# Reading an antibody interface with a Clp R domain, edit by edit

The target is a Clp R domain-containing protein from Planctomycetaceae, possibly just one domain of it: MPLARQVDVMFDQFTDSARQSMQVANREANHNGHQYIGNLHIFIAILDTDPAILDMPGIDLIQLRNTANEIVSTTPSSGIKQTFEHALALNKKYKTDAVDTPHLLLGMLTEPDESVRLLLDRANLDIEQLRMHLLQQLKNR

The starting binder is an antibody Fv: VH: EVQLVESGGGLVQPGGSLRLSCAASGFTISKYYMHWVRQAPGKGLEWLGEIEPSKGRTDYADSVKGRFTISADTSKNTAYLQMNSLRAEDTAVYYCARMDKYGDIDGFDYWGQGTLVTVSS VL: DIQMTQSPSSLSASVGDRVTITCRASQDILFWLAWYQQKPGKAPKLLIYSANRLQSGVPSRFSGSGSGTDFTLTISSLQPEDFATYYCQQNKYLQLTFGQGTKVEIK

In silico complex, binder last:
């Protein structure tokens, strides 16, 4: 199934903030000459639109954004379908009203593709610490 | 009140140059994408390019790439279109428009009134 | 580049008629499709964004539908102030592109 048709259905289940992030992600993809929206396009978009979600000890947001930008230009993403499936499952599991930016980030961390794994490695991020932080953000929202 | 006001249109000879301004009020252009769109007399709308003022990133239609330059001055809340090597087919009304970056409206929700550029000998 | 093809190029209709304008994209653009109304001597006005979302202040007789490559603008009961030229525009891919326009005239 093309991502386009799945995205149409899922956007009705997204918060305004998540939809904003997807619009920005699409623009990031265009500027990189990519005909797809990948996990790191979404990650960069969330850093632009909702950076506070990653305000935690040990994270330099400027350096993280620079690292993500370097990886997105050279490493394709194939995990976006899994990311959305996990985000929808998290919305159901935690009985939130809609998929929000914490759901999207947790989704890509649940089944990371190569681009996400490279980001975690180069930014020296502990995936379990990051997941725990994002779960708290999800519950606070 | 959100407002966009284009200025700088006029008569110019082929090969000449002209700089258009788009003064914005009621919002901060650094939080939006700013676009230029033209319309030749009796014709449809043609997108020319955009700028993301917060990043200085630009993109252009192939028809004007290399001849037109979009810029922004966030301190003056103004976007610009520098037009060089003008041709008769560049004769049109030139509009600026905005597109929401941080909201969910993914269309041009506000347009200027347009400014006429005539390229003729 | 993504070509946007509108049908029809023009139409004549009476006040009260249901009017349908179609827009076809040469590639899949998801839901990133906007509709604009333009009256002579005026700038375009946004009617519909994201294929089916009504812009604030636009009368509810206007509606949009479709996704992917095929989109429709519907005016459920045409009013005298609705004769204008209508444009679709895709916003999935840079360069952004407009349809060629549909002129709606009153009989």

The site is mostly helical. Along it lie the hydrophobic Phe11 and Met22, the amides Gln20, Gln23, Asn26 and Asn30, and the charged Asp16, Arg19 and Arg27, with Ile37 on an adjoining loop.

Binder residues carry H: or L: for the heavy or light chain, and target residues have no prefix. Numbering runs sequentially along each chain. Every structure and outcome here comes from computation, and none has been measured.

## L:W32F

In CDR-L1, L:Trp32 rests against Asn26 and Ile37. Could trimming it to phenylalanine cost the binder some of its grip on the target?

No, the predicted grip tightens. L:Phe32 keeps both neighbors and adds Met22 and Gln23, so the smaller ring may sit better against the helix. The heavy chain's contacts change too: H:Asp106 pairs with Arg27 and H:Tyr102 reaches Val24 and Asp48, while H:Lys55 and H:Arg57 lose their salt bridges. This variant becomes the baseline, the design on which further edits are made.

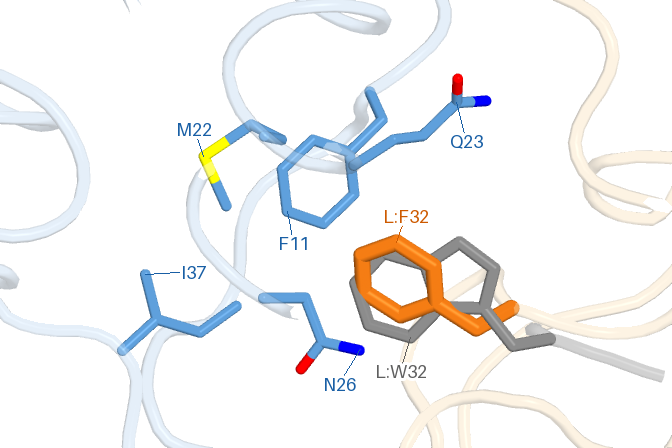
L:W32F, with the old side chain in gray, the new one in orange, and target residues Phe11, Met22, Gln23, Asn26 and Ile37 in blue. Dashes in these pictures mark polar contacts in a single prediction; some don't hold up in repeat predictions, and the text doesn't count them.

## H:Y33E

H:Tyr33, in CDR-H1, lies against Arg27 and His31. Is binding lower or higher after it becomes glutamate?

Lower, by prediction. An acid near arginine might promise a salt bridge, but H:Glu33 only grazes Arg27, and L:Lys92 loses a hydrogen bond to Asn26. The ring's packing seems to be worth more than the added charge. The baseline keeps its tyrosine.

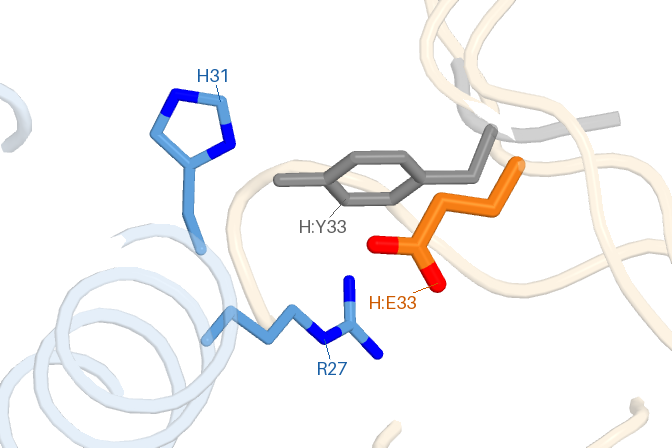
H:Y33E beside the target's Arg27 and His31.

## H:Y102G

In CDR-H3, H:Tyr102 contacts Val24, Asp48 and Thr49 and makes a backbone hydrogen bond to Gln20. Is the glycine variant a weaker or stronger partner for the target?

Stronger, the model suggests. The backbone bond survives, although the ring's contacts go, as does the salt bridge from H:Asp106 to Arg27. L:Phe31 gains contact with Gln23. Perhaps shedding the bulk lets the loop settle more comfortably. The edit joins the baseline.

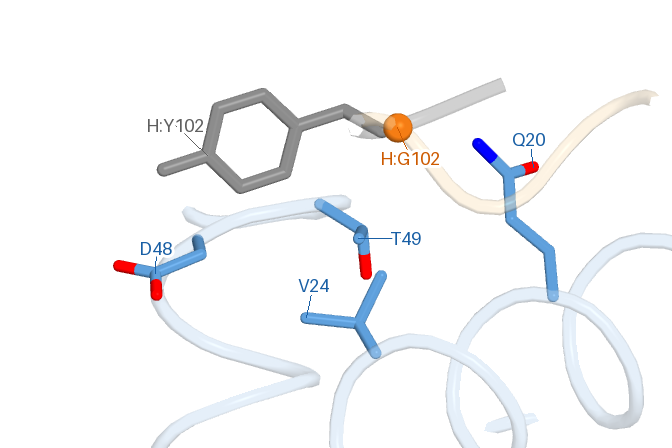
H:Y102G with target residues Gln20, Val24, Asp48 and Thr49.

## H:D104N

Further along CDR-H3, H:Asp104 only brushes Gln20. Could exchanging its acid for an amide weaken the binder's hold?

No, the computed hold is firmer. H:Asn104 forms a hydrogen bond to Gln20. Asparagine can donate hydrogen bonds as well as accept them, and losing the charge may also ease repulsion from Asp16, which lies close to this position in the starting design. This edit is carried forward.

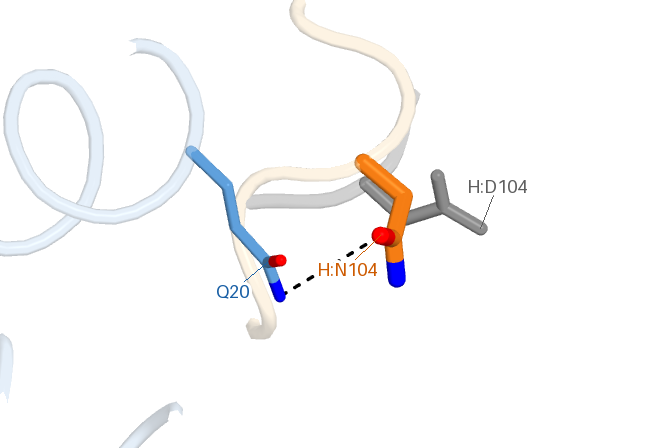
H:D104N next to the target's Gln20.

## L:K92N

L:Lys92, in CDR-L3, makes backbone hydrogen bonds to Asn26 and Asn30 and a further hydrogen bond to Asn26. Does binding fall or rise with asparagine here?

Predicted binding falls sharply. L:Asn92 merely skims Asn26, Asn30 and Ile37, and a new contact between L:Tyr93 and Gln35 does not make up for the lost bonds. A side-chain edit can evidently disturb backbone contacts, possibly by shifting the loop. Lysine stays.

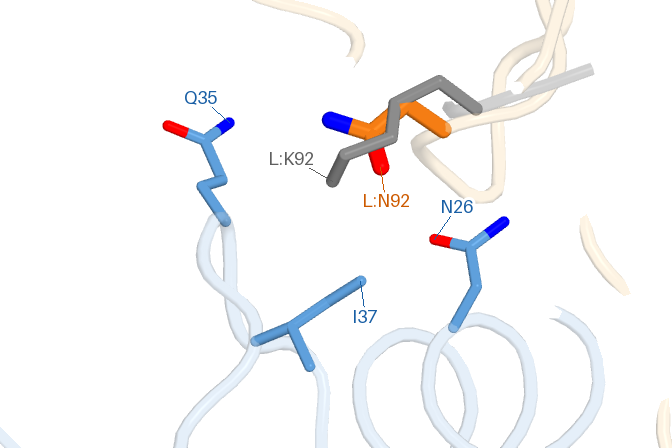
L:K92N with target residues Asn26, Gln35 and Ile37.

## L:F32T

This step returns to L:Phe32, which spans Met22, Gln23, Asn26 and Ile37. Does threonine make the binder a weaker or stronger partner?

Far weaker, according to the prediction. Of those contacts, L:Thr32 retains only Gln23. A short, polar, branched side chain probably cannot cover the surface that the ring does. The baseline is unchanged.

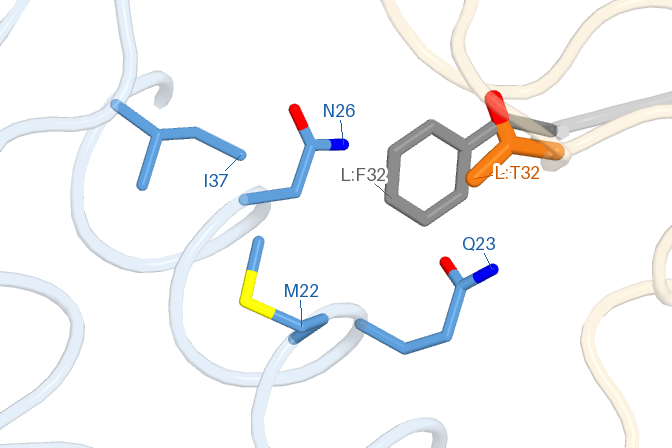
L:F32T facing the target's Met22, Gln23, Asn26 and Ile37.

## L:F32L

Now the same phenylalanine, with the same neighbors, becomes leucine. Could that cost the binder some grip?

No, the modelled grip stays about as before. L:Leu32 lies against Gln23 and Asn26, though it gives up Met22 and Ile37. Taken with tryptophan and threonine, this suggests that the position suits a medium-sized hydrophobic group, aromatic or not. With no clear gain, the baseline keeps phenylalanine.

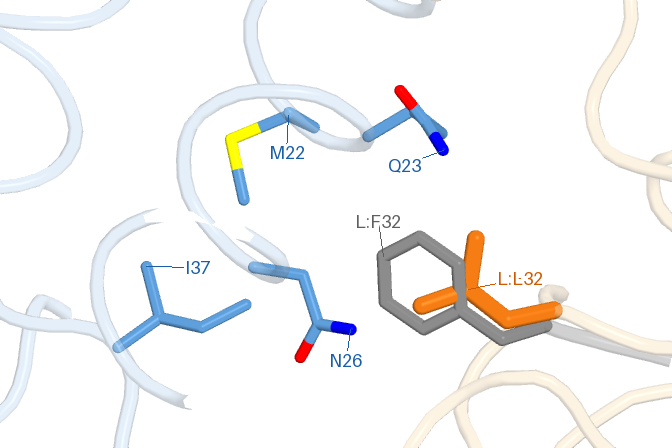
L:F32L among target residues Met22, Gln23, Asn26 and Ile37.

## H:G102F

H:Gly102 holds Gln20 through a backbone hydrogen bond. Is binding lower or higher with phenylalanine at this CDR-H3 position?

Lower, in the model. H:Phe102 keeps the bond but finds no new packing. Both tyrosine and phenylalanine trail glycine, which points to bulk or reduced backbone freedom as the problem, more than tyrosine's hydroxyl. Glycine remains.

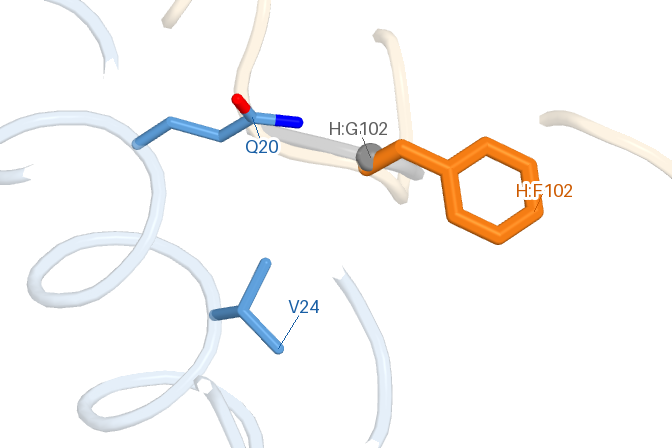
H:G102F near the target's Gln20 and Val24.

## H:G103F

The neighboring H:Gly103 lightly touches Gln20, Gln23 and Val24. Is a variant with phenylalanine here a weaker or stronger partner?

Apparently neither, as predicted binding hardly moves. H:Phe103 makes only glancing contact with Gln20, while L:Asn91 gains a backbone hydrogen bond to Gln23. The ring seems to be accommodated without finding much to hold, so adjacent glycines need not share the same limits. The edit is not kept.

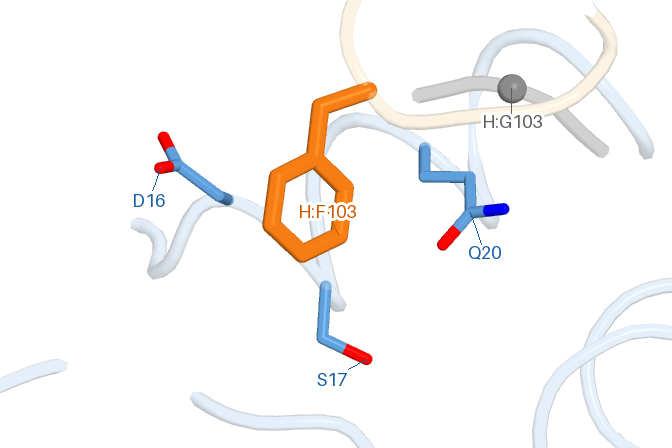
H:G103F, with the old binder laid onto the new pose, near target residues Asp16, Ser17 and Gln20.

## L:S50V

In CDR-L2, L:Ser50 hydrogen-bonds to Gln23 and makes a backbone hydrogen bond to Arg19. Could valine loosen the binder's grip?

Yes, the predicted grip loosens greatly. L:Val50 presses against Gln23, but the hydrogen bonds are gone. Valine has no hydroxyl to offer the amide, and its branching may hold the backbone away from Arg19. The baseline retains serine.

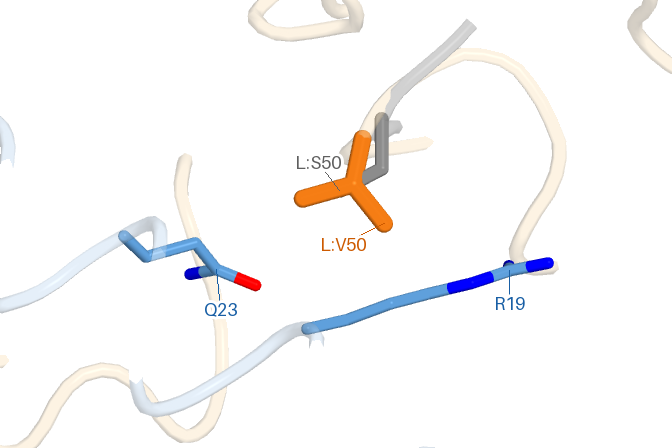
L:S50V beside the target's Arg19 and Gln23.

## H:E50Y

H:Glu50, in CDR-H2, forms a salt bridge with Arg27. Is binding lower or higher once tyrosine replaces it?

Neither; computed binding is essentially the same. H:Tyr50 just brushes His31, the salt bridge disappears, and L:Lys92 loses a hydrogen bond to Asn26. The contacts alone do not explain why these losses cost so little. The baseline stands.

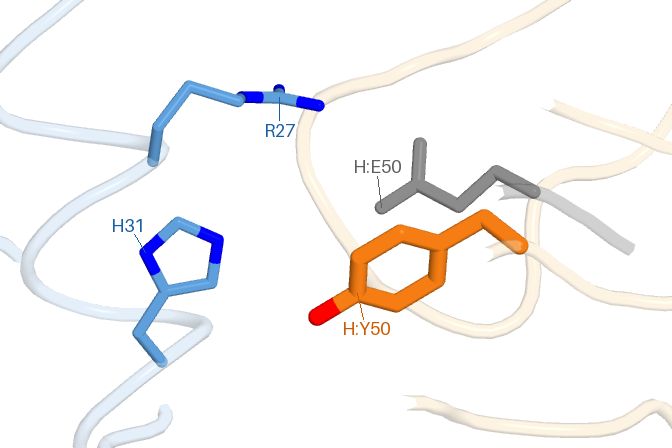
H:E50Y with target residues Arg27 and His31.

## H:Y33W

Back in CDR-H1, H:Tyr33 still leans on Arg27 and His31. Does the larger ring system of tryptophan make a weaker or stronger partner?

Weaker, the prediction indicates. H:Trp33 touches the same residues, so the contacts offer no clear cause. Since glutamate also falls short, tyrosine may simply have a suitable size and shape. It stays in the baseline.

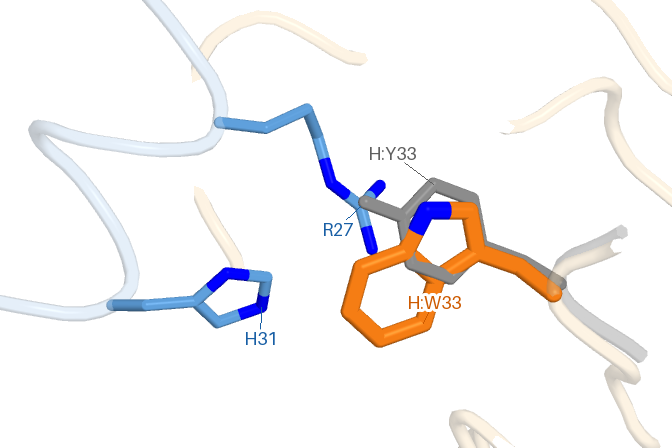
H:Y33W alongside the target's Arg27 and His31.

## H:E50V

This step replaces H:Glu50, the salt-bridge partner of Arg27, with a small hydrophobic valine. Could that cost the binder some of its hold?

No, the expected hold is much as before. H:Val50 has no lasting contact with the target, and L:Lys92 again loses a hydrogen bond to Asn26 while keeping its backbone bonds. With such different replacements tolerated, the salt bridge may barely repay the cost of stripping water from its charges. Glutamate is retained.

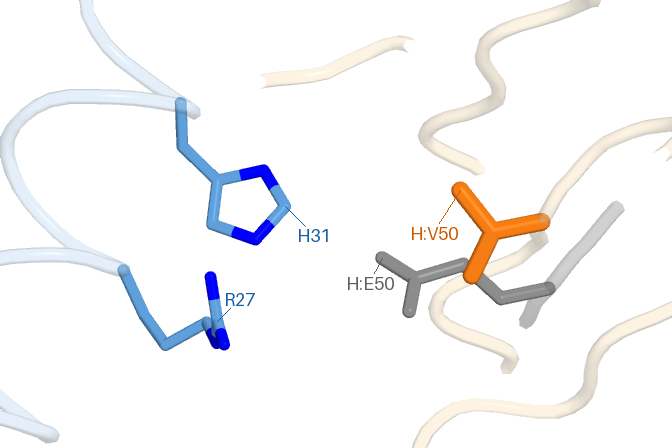
H:E50V shown with target residues Arg27 and His31.

## L:F31L

L:Phe31, in CDR-L1, nestles against Phe11, Arg19 and Met22. Is binding lower or higher with leucine in its place?

Lower, as modelled. L:Leu31 keeps only Phe11, although L:Leu30 picks up Val7. The broad ring is probably needed to reach across this patch, even though the same exchange is tolerated next door at L:Phe32. The edit is dropped.

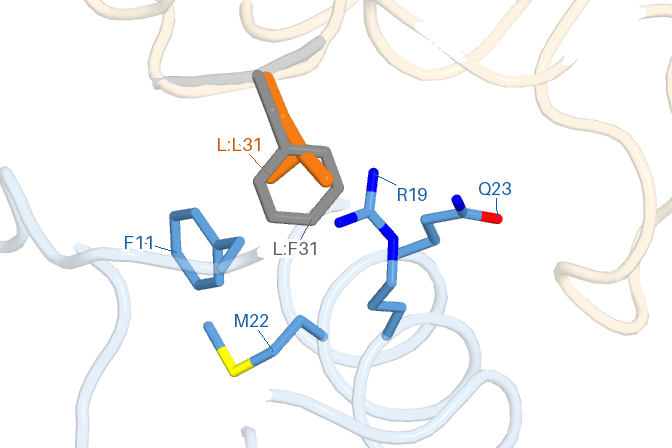
L:F31L with the target's Phe11, Arg19, Met22 and Gln23.

## The resulting design

The best design combines L:W32F, H:Y102G and H:D104N. It is predicted to bind far better than the starting Fv, with moderate confidence in the modelled interface.

Its sequence is: VH: EVQLVESGGGLVQPGGSLRLSCAASGFTISKYYMHWVRQAPGKGLEWLGEIEPSKGRTDYADSVKGRFTISADTSKNTAYLQMNSLRAEDTAVYYCARMDKGGNIDGFDYWGQGTLVTVSS VL: DIQMTQSPSSLSASVGDRVTITCRASQDILFFLAWYQQKPGKAPKLLIYSANRLQSGVPSRFSGSGSGTDFTLTISSLQPEDFATYYCQQNKYLQLTFGQGTKVEIK

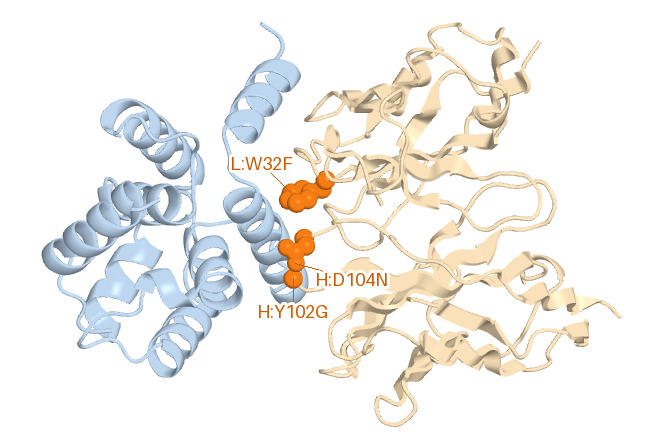
The whole final complex, with the target in pale blue, the binder in pale orange, and side chains that differ from the start as orange spheres.

## What this target wants from a binder

The predictions favor a light chain that combines hydrophobic packing with well-placed hydrogen bonds. They prefer phenylalanine at L:31, across Phe11, Arg19 and Met22, and phenylalanine or leucine at L:32, where tryptophan seems too large and threonine too small or polar. They strongly favor keeping L:Ser50, bonded to Arg19 and Gln23, and L:Lys92, with its backbone bonds to Asn26 and Asn30.

On the heavy chain, they favor tyrosine at H:33 against Arg27 and His31, over either glutamate or tryptophan. Near Gln20, they prefer glycine to an aromatic ring at H:102, and a neutral amide to an acid at H:104. H:50 and H:103 tolerate the replacements tried. Across this site, the modelled interface rewards fit and hydrogen bonds to the target's amides, while extra bulk brings no predicted gain.